Q: The target is the flagellar secretion chaperone FliS from Actinomycetes: MMTNARAAYTEASVATASPARLLVMLYERLVLDVQRGLEAQQRGDFQETHRQLTHAQDIVMELQASLKADQFRGGYDLSALYGFLHRQLVMANIHKDASITDDCLALVTDLCETWRQAALESVSGPARTA

The starting nanobody, numbered sequentially along its chain, is: EVQLVESGGGLVQPGGSLRLSCAASGFTFSYSTTSWVRQAPGKGLEWVATIYGFTGDKDYVDSVKGRFTISRDNAKKSLYLQMNSLRAEDTAVYYCAKERLFLGDIVSRGQGTLVTVSS

In silico complex, binder last:
């Protein structure tokens, strides 16, 4: 039997933000994780690199698992992007390779900006026709 | 700077074939979703075909399915459109375009190459 604590948390979460806003916030955290991981790699702090890049990997895995790829144009391509990004973040961490991390940062930044633009389009203007 | 340069247009008889090429530079071609769009005389832009950056999946407007094939060569940073069984209604300026990641908006396109299908 599932506990009511999870249901209450989910209800509060839904009441405070739209699904598009929640997705943008998750992408913003992903960008921050990769950015912090890159900075840690560049200073040789591989313990911090591991912490940030594994958190980034967890976010990417959740994004891929929750994606309903058949529900929009380019959805399968986005799923493939998530798979690629996950593999690259693993390789960046294992090989301590800042060039891979930097390429990942560029990609997640572009994704984040894409979803920011989509969220802005969904909250356009006060003009509502009824 | 994103650049897209189309070539391969010309005059062809109905039933004929042409292969359009697009040389790309200034962006990561192998991850990018790219497309062909066309504009017939006096008409708006019509989407023709797309090849998706990560999957390589292909999609076509119904009127060209089975006649046109989109393809790419990542090493040459080149996009192609093989057009077979051409019809008069395929007459248009054809543009190579880069799409915004998964949203489908055209963010860049070339100057175009004219295809004329006429007896």
């Amino acid at each position: 039997m599932m506990t009511n604590a999870r249901a209450a948390y989910t209800e509060a979460s839904v009441a405070t933000a739209s699904p598009a806003r929640l997705l943008v916030m998750l992408y913003e955290r992903l960008v921050l994780d990769v950015q912090r991981g890159l900075e840690a790699q560049q200073r040789g702090d591989f313990q911090e690199t591991h912490r940030q890049l594994t958190h980034a990997q967890d976010i990417v895995m959740e994004l891929q698992a929750s994606l309903k790829a058949d529900q929009f144009r380019g959805g399968y391509d986005l799923s493939a992007l998530y798979g690629f990004l996950h593999r690259q973040l693993v390789m960046a961490n294992i090989h301590k390779d800042a060039s891979i991390t930097d390429d990942c940062l560029a990609l997640v930044t572009d994704l984040c900006e894409t979803w920011r633009q989509a969220a802005l389009e969904s909250v356009s203007g006060p003009a509502r026709t009824a | 700077e994103v650049q897209l340069v189309e070539s391969g247009g010309g005059l062809v008889q109905p039933g004929g074939s042409l292969r359009l090429s697009c040389a790309a530079s200034g962006f990561t071609f192998s991850y990018s979703t790219t497309s062909w769009v066309r504009q017939a005389p006096g008409k708006g832009l019509e989407w023709v075909a797309t090849i998706y950056g990560f999957t390589g999946d292909k999609d076509y407007v119904d009127s060209v399915k089975g006649r046109f094939t989109i393809s790419r060569d990542n090493a040459k940073k080149s996009l192609y459109l093989q057009m077979n069984s051409l019809r008069a209604e395929d007459t248009a300026v054809y543009y190579c375009a880069k799409e915004r990641l998964f949203l489908g908006d055209i963010v860049s396109r070339g100057q175009g190459t004219l295809v004329t299908v006429s007896s």

A: All structures and binding outcomes here are computed predictions, not measurements.

Q: What comes of changing the nanobody's Tyr31 to Met, Phe54 to Tyr and Arg100 to His?

A: Together they are predicted to diminish binding. Originally, Tyr31 rests against target Phe84, Phe54 covers target Asp77, Ala80, Leu81 and Phe84, and Arg100 hydrogen-bonds to target Gln117. The variant cannot be placed reliably, so the cause is unclear. The starting design remains the current lead.

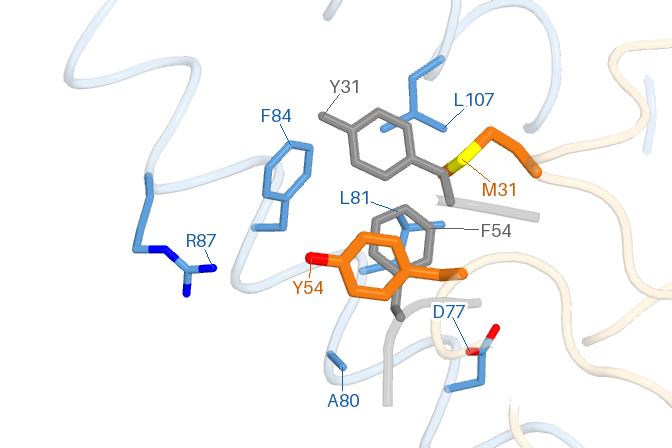
Phe54 to Tyr and Tyr31 to Met near target Asp77, Leu81 and Phe84, with old side chains gray, new ones orange and target residues blue. Dashes in these pictures mark polar contacts in a single prediction; the discussion ignores those that don't recur across predictions.

Q: What about Gly53 to Tyr with Phe54 to Asn?

A: This pair is predicted to diminish binding. Gly53 only grazes target Asp77, and the new contacts are uncertain. Tyrosine may crowd the CDR2 loop, or polar asparagine may poorly replace a ring on a largely hydrophobic patch.

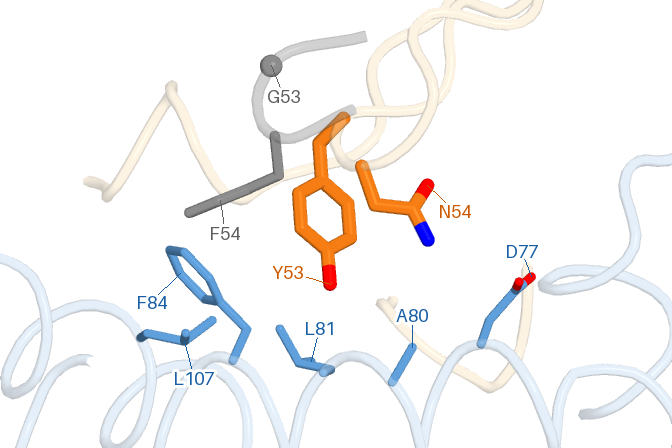
Phe54 to Asn and Gly53 to Tyr near target Asp77, Ala80, Leu81 and Phe84.

Q: And Tyr31 to Phe alone?

A: Removing that hydroxyl is predicted to diminish binding. No dependable pose emerges, and the old contact does not explain the loss, since either ring could lie against target Phe84.

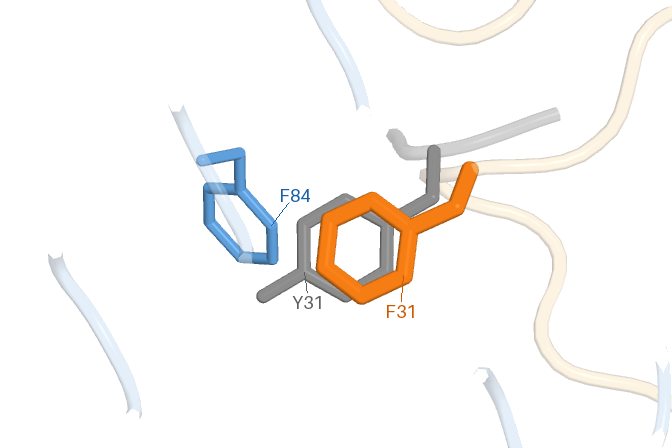
Tyr31 to Phe beside target Phe84.

Q: How do Tyr31 to Val, Thr55 to Ile and Gly104 to Tyr fare?

A: They are predicted to diminish binding. Thr55 hydrogen-bonds to target Asp77 through both backbone and side chain, and isoleucine lacks the hydroxyl for the latter. Valine removes the ring against target Phe84, while tyrosine adds bulk near target Arg73. With the pose unresolved, any could be responsible.

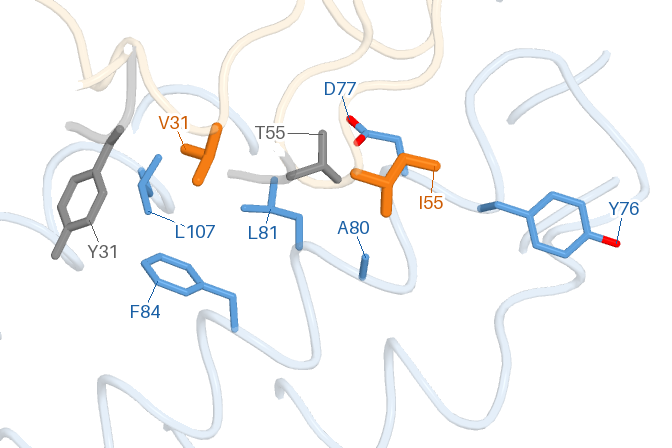
Thr55 to Ile and Tyr31 to Val near target Tyr76, Asp77 and Phe84.

Q: What does Tyr52 to Phe do?

A: It is predicted to boost binding, and this variant becomes the current lead. The ring still lies against target Arg73, Gly74 and Asp77, but the hydrogen bond to Arg73 is gone. That bond may not have repaid the cost of stripping water from the hydroxyl.

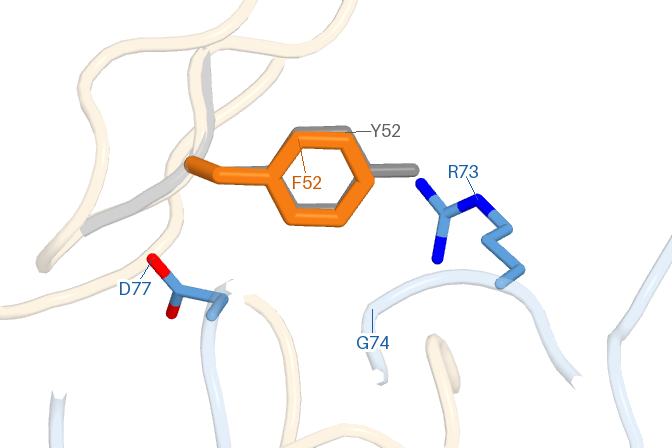
Tyr52 to Phe, with the old binder laid onto the new pose, beside target Arg73, Gly74 and Asp77.

Q: What about Phe52 to His with Phe102 to Val?

A: The combination is predicted to diminish binding sharply. Histidine puts a more polar ring where Phe52 meets the target's Arg73 loop. Valine shrinks a CDR3 side chain that reaches target Leu78, Leu111, Thr114 and Trp115. No trustworthy pose results, and the two effects cannot be separated.

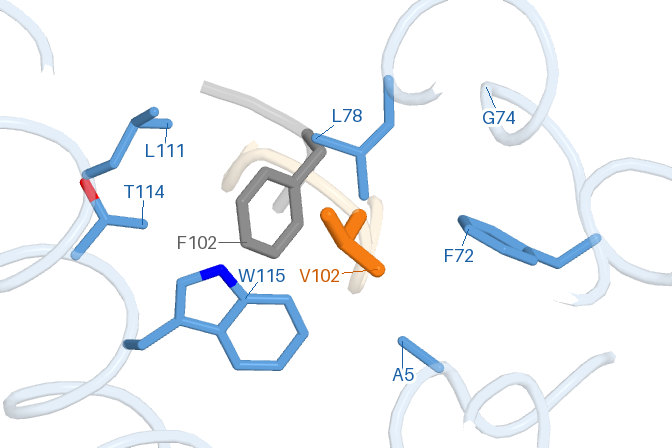
Phe102 to Val near target Leu78, Leu111, Thr114 and Trp115.

Q: And Gly53 to Ala with Glu99 to Asp?

A: These are predicted to boost binding, so both enter the current lead. Ala53, like glycine, only brushes target Asp77. The shorter Asp99 loses the salt bridge to target Arg73, which pairs with nanobody Asp59 instead. Alanine may stiffen CDR2, or the new pairing may help, but neither substitution is tested alone.

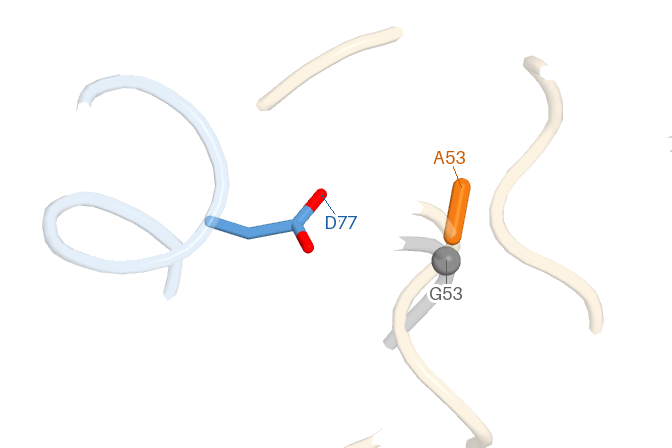
Gly53 to Ala beside target Asp77.

Q: What happens with Tyr31 to Phe, Asp59 to Tyr and Gly104 to Leu?

A: This variant is predicted to diminish binding greatly. Phe31 keeps tyrosine's contacts with target Phe84 and Leu107, and Leu104 reaches target Met2. Tyr59, however, merely leans on target Arg73, where aspartate formed a salt bridge. Nanobody Thr50 also loses its hydrogen bond to Arg73, and Arg100 its salt bridge to target Glu121. Added packing apparently cannot replace these polar links.

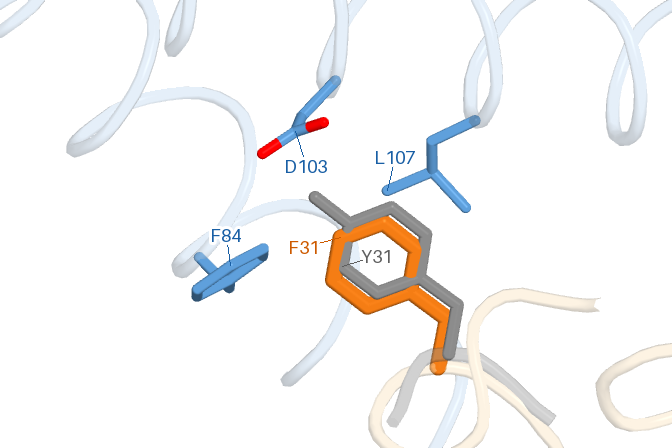
Tyr31 to Phe near target Phe84, Asp103 and Leu107.

Q: How about Tyr31 to Thr, Asp99 to Glu and Phe102 to Val?

A: The trio is predicted to boost binding and is carried into the current lead. Glu99 regains the salt bridge to target Arg73 as Asp59 gives it up. Thr31 makes no lasting contact, and Val102 retains only target Leu78 and Trp115 from phenylalanine's wider reach. Glutamate's length may suit Arg73, but the contacts, mostly reduced, do not fully explain the gain.

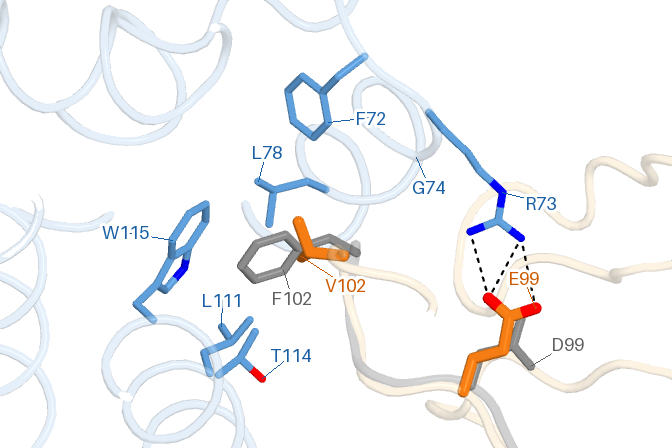
Phe102 to Val and Asp99 to Glu near target Arg73, Leu78 and Trp115.

Q: What follows from Thr50 to Asn, Phe52 to Trp and Leu101 to Lys?

A: They are predicted to diminish binding substantially. Asn50 loses threonine's hydrogen bond to target Arg73, while Trp52 touches the same residues as phenylalanine. Lys101 gains a salt bridge to target Asp110 and lies along Leu107 and Leu111, but leaves target Leu81. The lost hydrogen bond, or a charge among leucines, may outweigh that bridge.

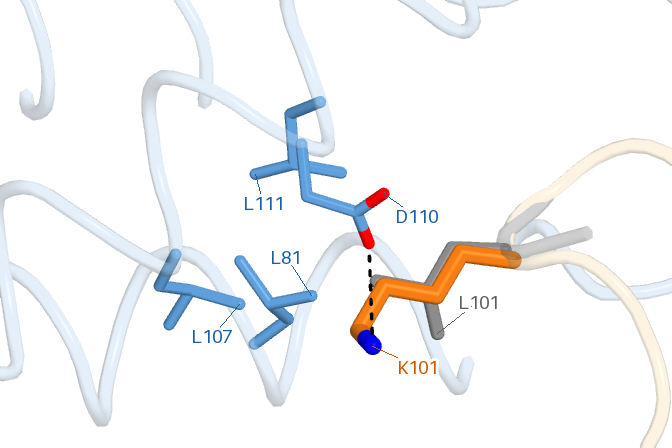
Leu101 to Lys among target Leu81, Leu107, Asp110 and Leu111.

Q: And Thr55 to Ser, Arg100 to Ile and Leu101 to Ile?

A: This set is predicted to diminish binding severely. In the current lead, Thr55 sits against target Tyr76 and Asp77, Leu101 meets target Leu81 and Leu111, and Arg100 hardly reaches the target. The variant's placement is uncertain, but losing threonine's methyl or moving leucine's branch could spoil a close fit.

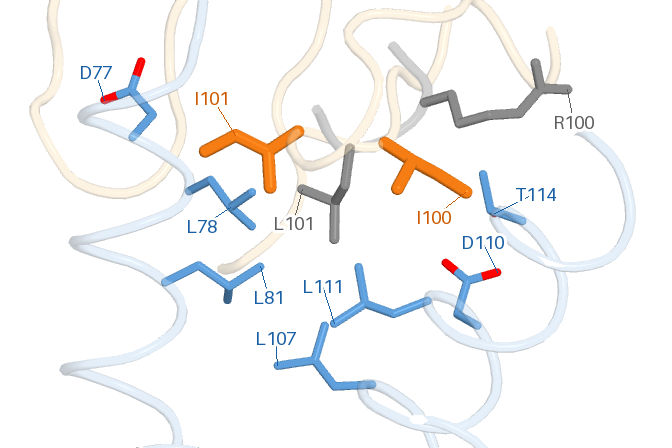
Leu101 to Ile and Arg100 to Ile near target Leu81, Leu111 and Thr114.

Q: What about Glu99 to Asp with Val102 to Ala?

A: Shortening both is predicted to diminish binding markedly. The nanobody shifts, and target Arg73 again trades position 99 for Asp59. Ala102 leaves target Leu78 and Trp115, nanobody Leu101 replaces Leu103 against target Thr114, and nanobody Lys98 pairs with target Asp110. Since Asp99 appears in an earlier lead, lost hydrophobic contact at 102 seems the likelier cause.

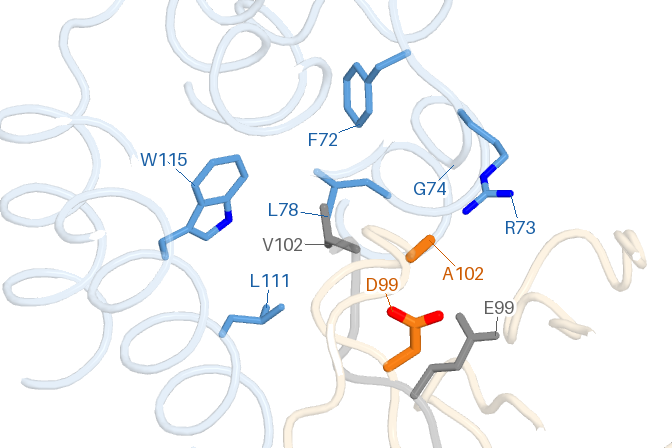
Val102 to Ala and Glu99 to Asp near target Arg73, Leu78 and Trp115.

Q: How does Phe52 to Leu with Thr55 to Asn compare?

A: It is predicted to diminish binding steeply, and no reliable pose forms. Leucine lacks the flat face that Phe52 presents to target Arg73 and Gly74, and asparagine may not reproduce threonine's hydrogen-bond geometry at target Asp77.

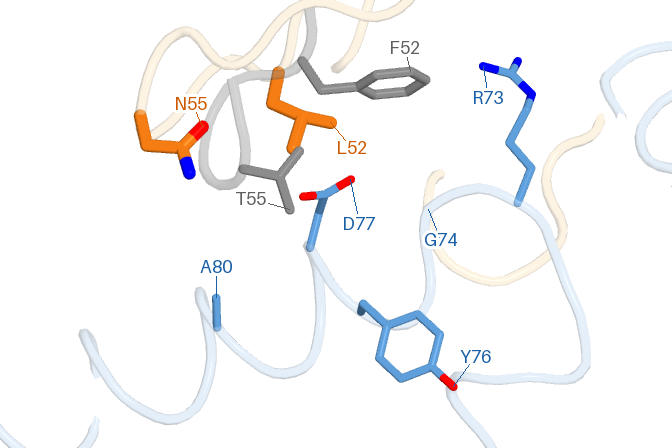
Phe52 to Leu and Thr55 to Asn near target Arg73, Gly74, Tyr76 and Asp77.

Q: And Thr33 to Asn with Phe54 to Tyr?

A: The two are predicted to diminish binding considerably. Position 33 still skims target Asp77, Tyr54 keeps phenylalanine's contacts, and nanobody Leu101 adds one with target Asp110, so the contacts offer no clear explanation. A hydroxyl may be costly beside target Leu81 and Phe84.

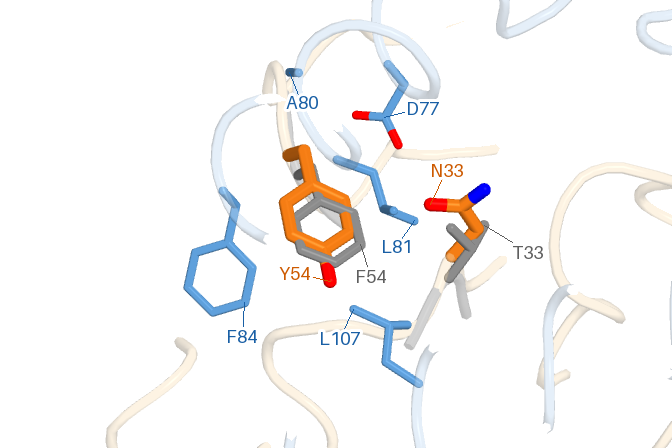
Phe54 to Tyr and Thr33 to Asn near target Asp77, Leu81 and Phe84.

Q: What does Phe54 to Trp do alone?

A: It is predicted to diminish binding greatly. Tryptophan preserves the packing and the backbone hydrogen bond to target Asp77, and also reaches target Leu107. The contacts do not account for the drop, though the larger ring may fit this helix face less comfortably.

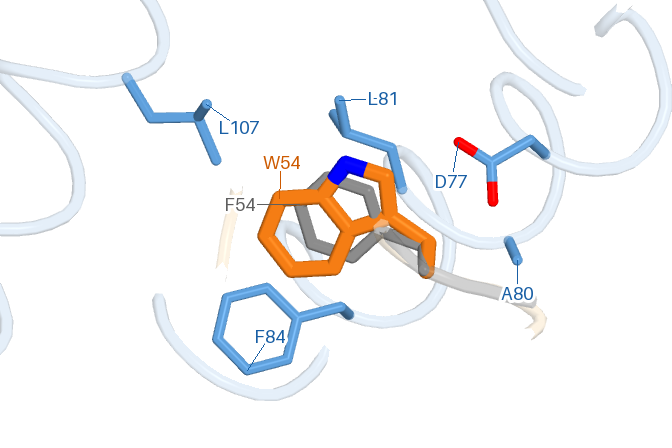
Phe54 to Trp against target Asp77, Ala80, Leu81, Phe84 and Leu107.

Q: Which variant ranks highest overall?

A: The current lead does, differing from the start by Tyr31 to Thr, Tyr52 to Phe, Gly53 to Ala and Phe102 to Val. Together these are predicted to boost binding greatly, with moderate confidence in the modelled interface. Its sequence is: EVQLVESGGGLVQPGGSLRLSCAASGFTFSTSTTSWVRQAPGKGLEWVATIFAFTGDKDYVDSVKGRFTISRDNAKKSLYLQMNSLRAEDTAVYYCAKERLVLGDIVSRGQGTLVTVSS

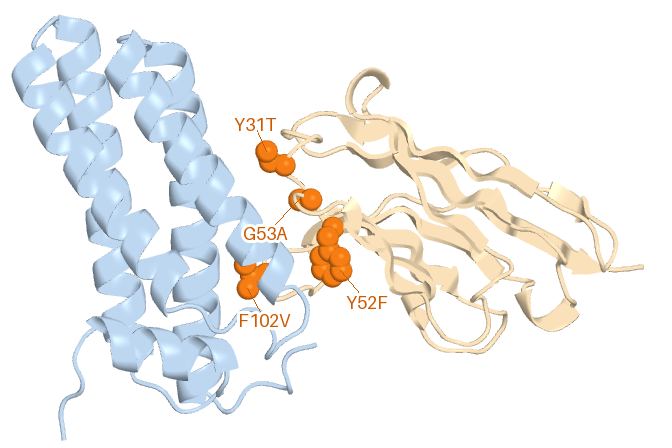
The whole final complex, with the target pale blue, the nanobody pale orange and side chains that differ from the start as orange spheres.

Q: What does this target want from a binder?

A: The predictions favor polar partners for two charged target residues: Thr50 and Glu99 for Arg73, and Thr55 plus the backbone at 54 for Asp77. Around these they favor phenylalanine at 52 against the target's Arg73 loop, and at 54 against its Ala80, Leu81 and Phe84. In CDR3, they favor hydrophobic side chains, with Leu101 on target Leu81 and Leu111, Val102 on target Leu78 and Trp115, and Leu103 on target Thr114.

Single substitutions argue against tyrosine at 52, tryptophan at 54 and phenylalanine at 31. Combined ones suggest, less firmly, avoiding polar side chains at 54, replacements for Thr55, lysine at 101, alanine at 102, and leaving target Arg73 without an acidic partner.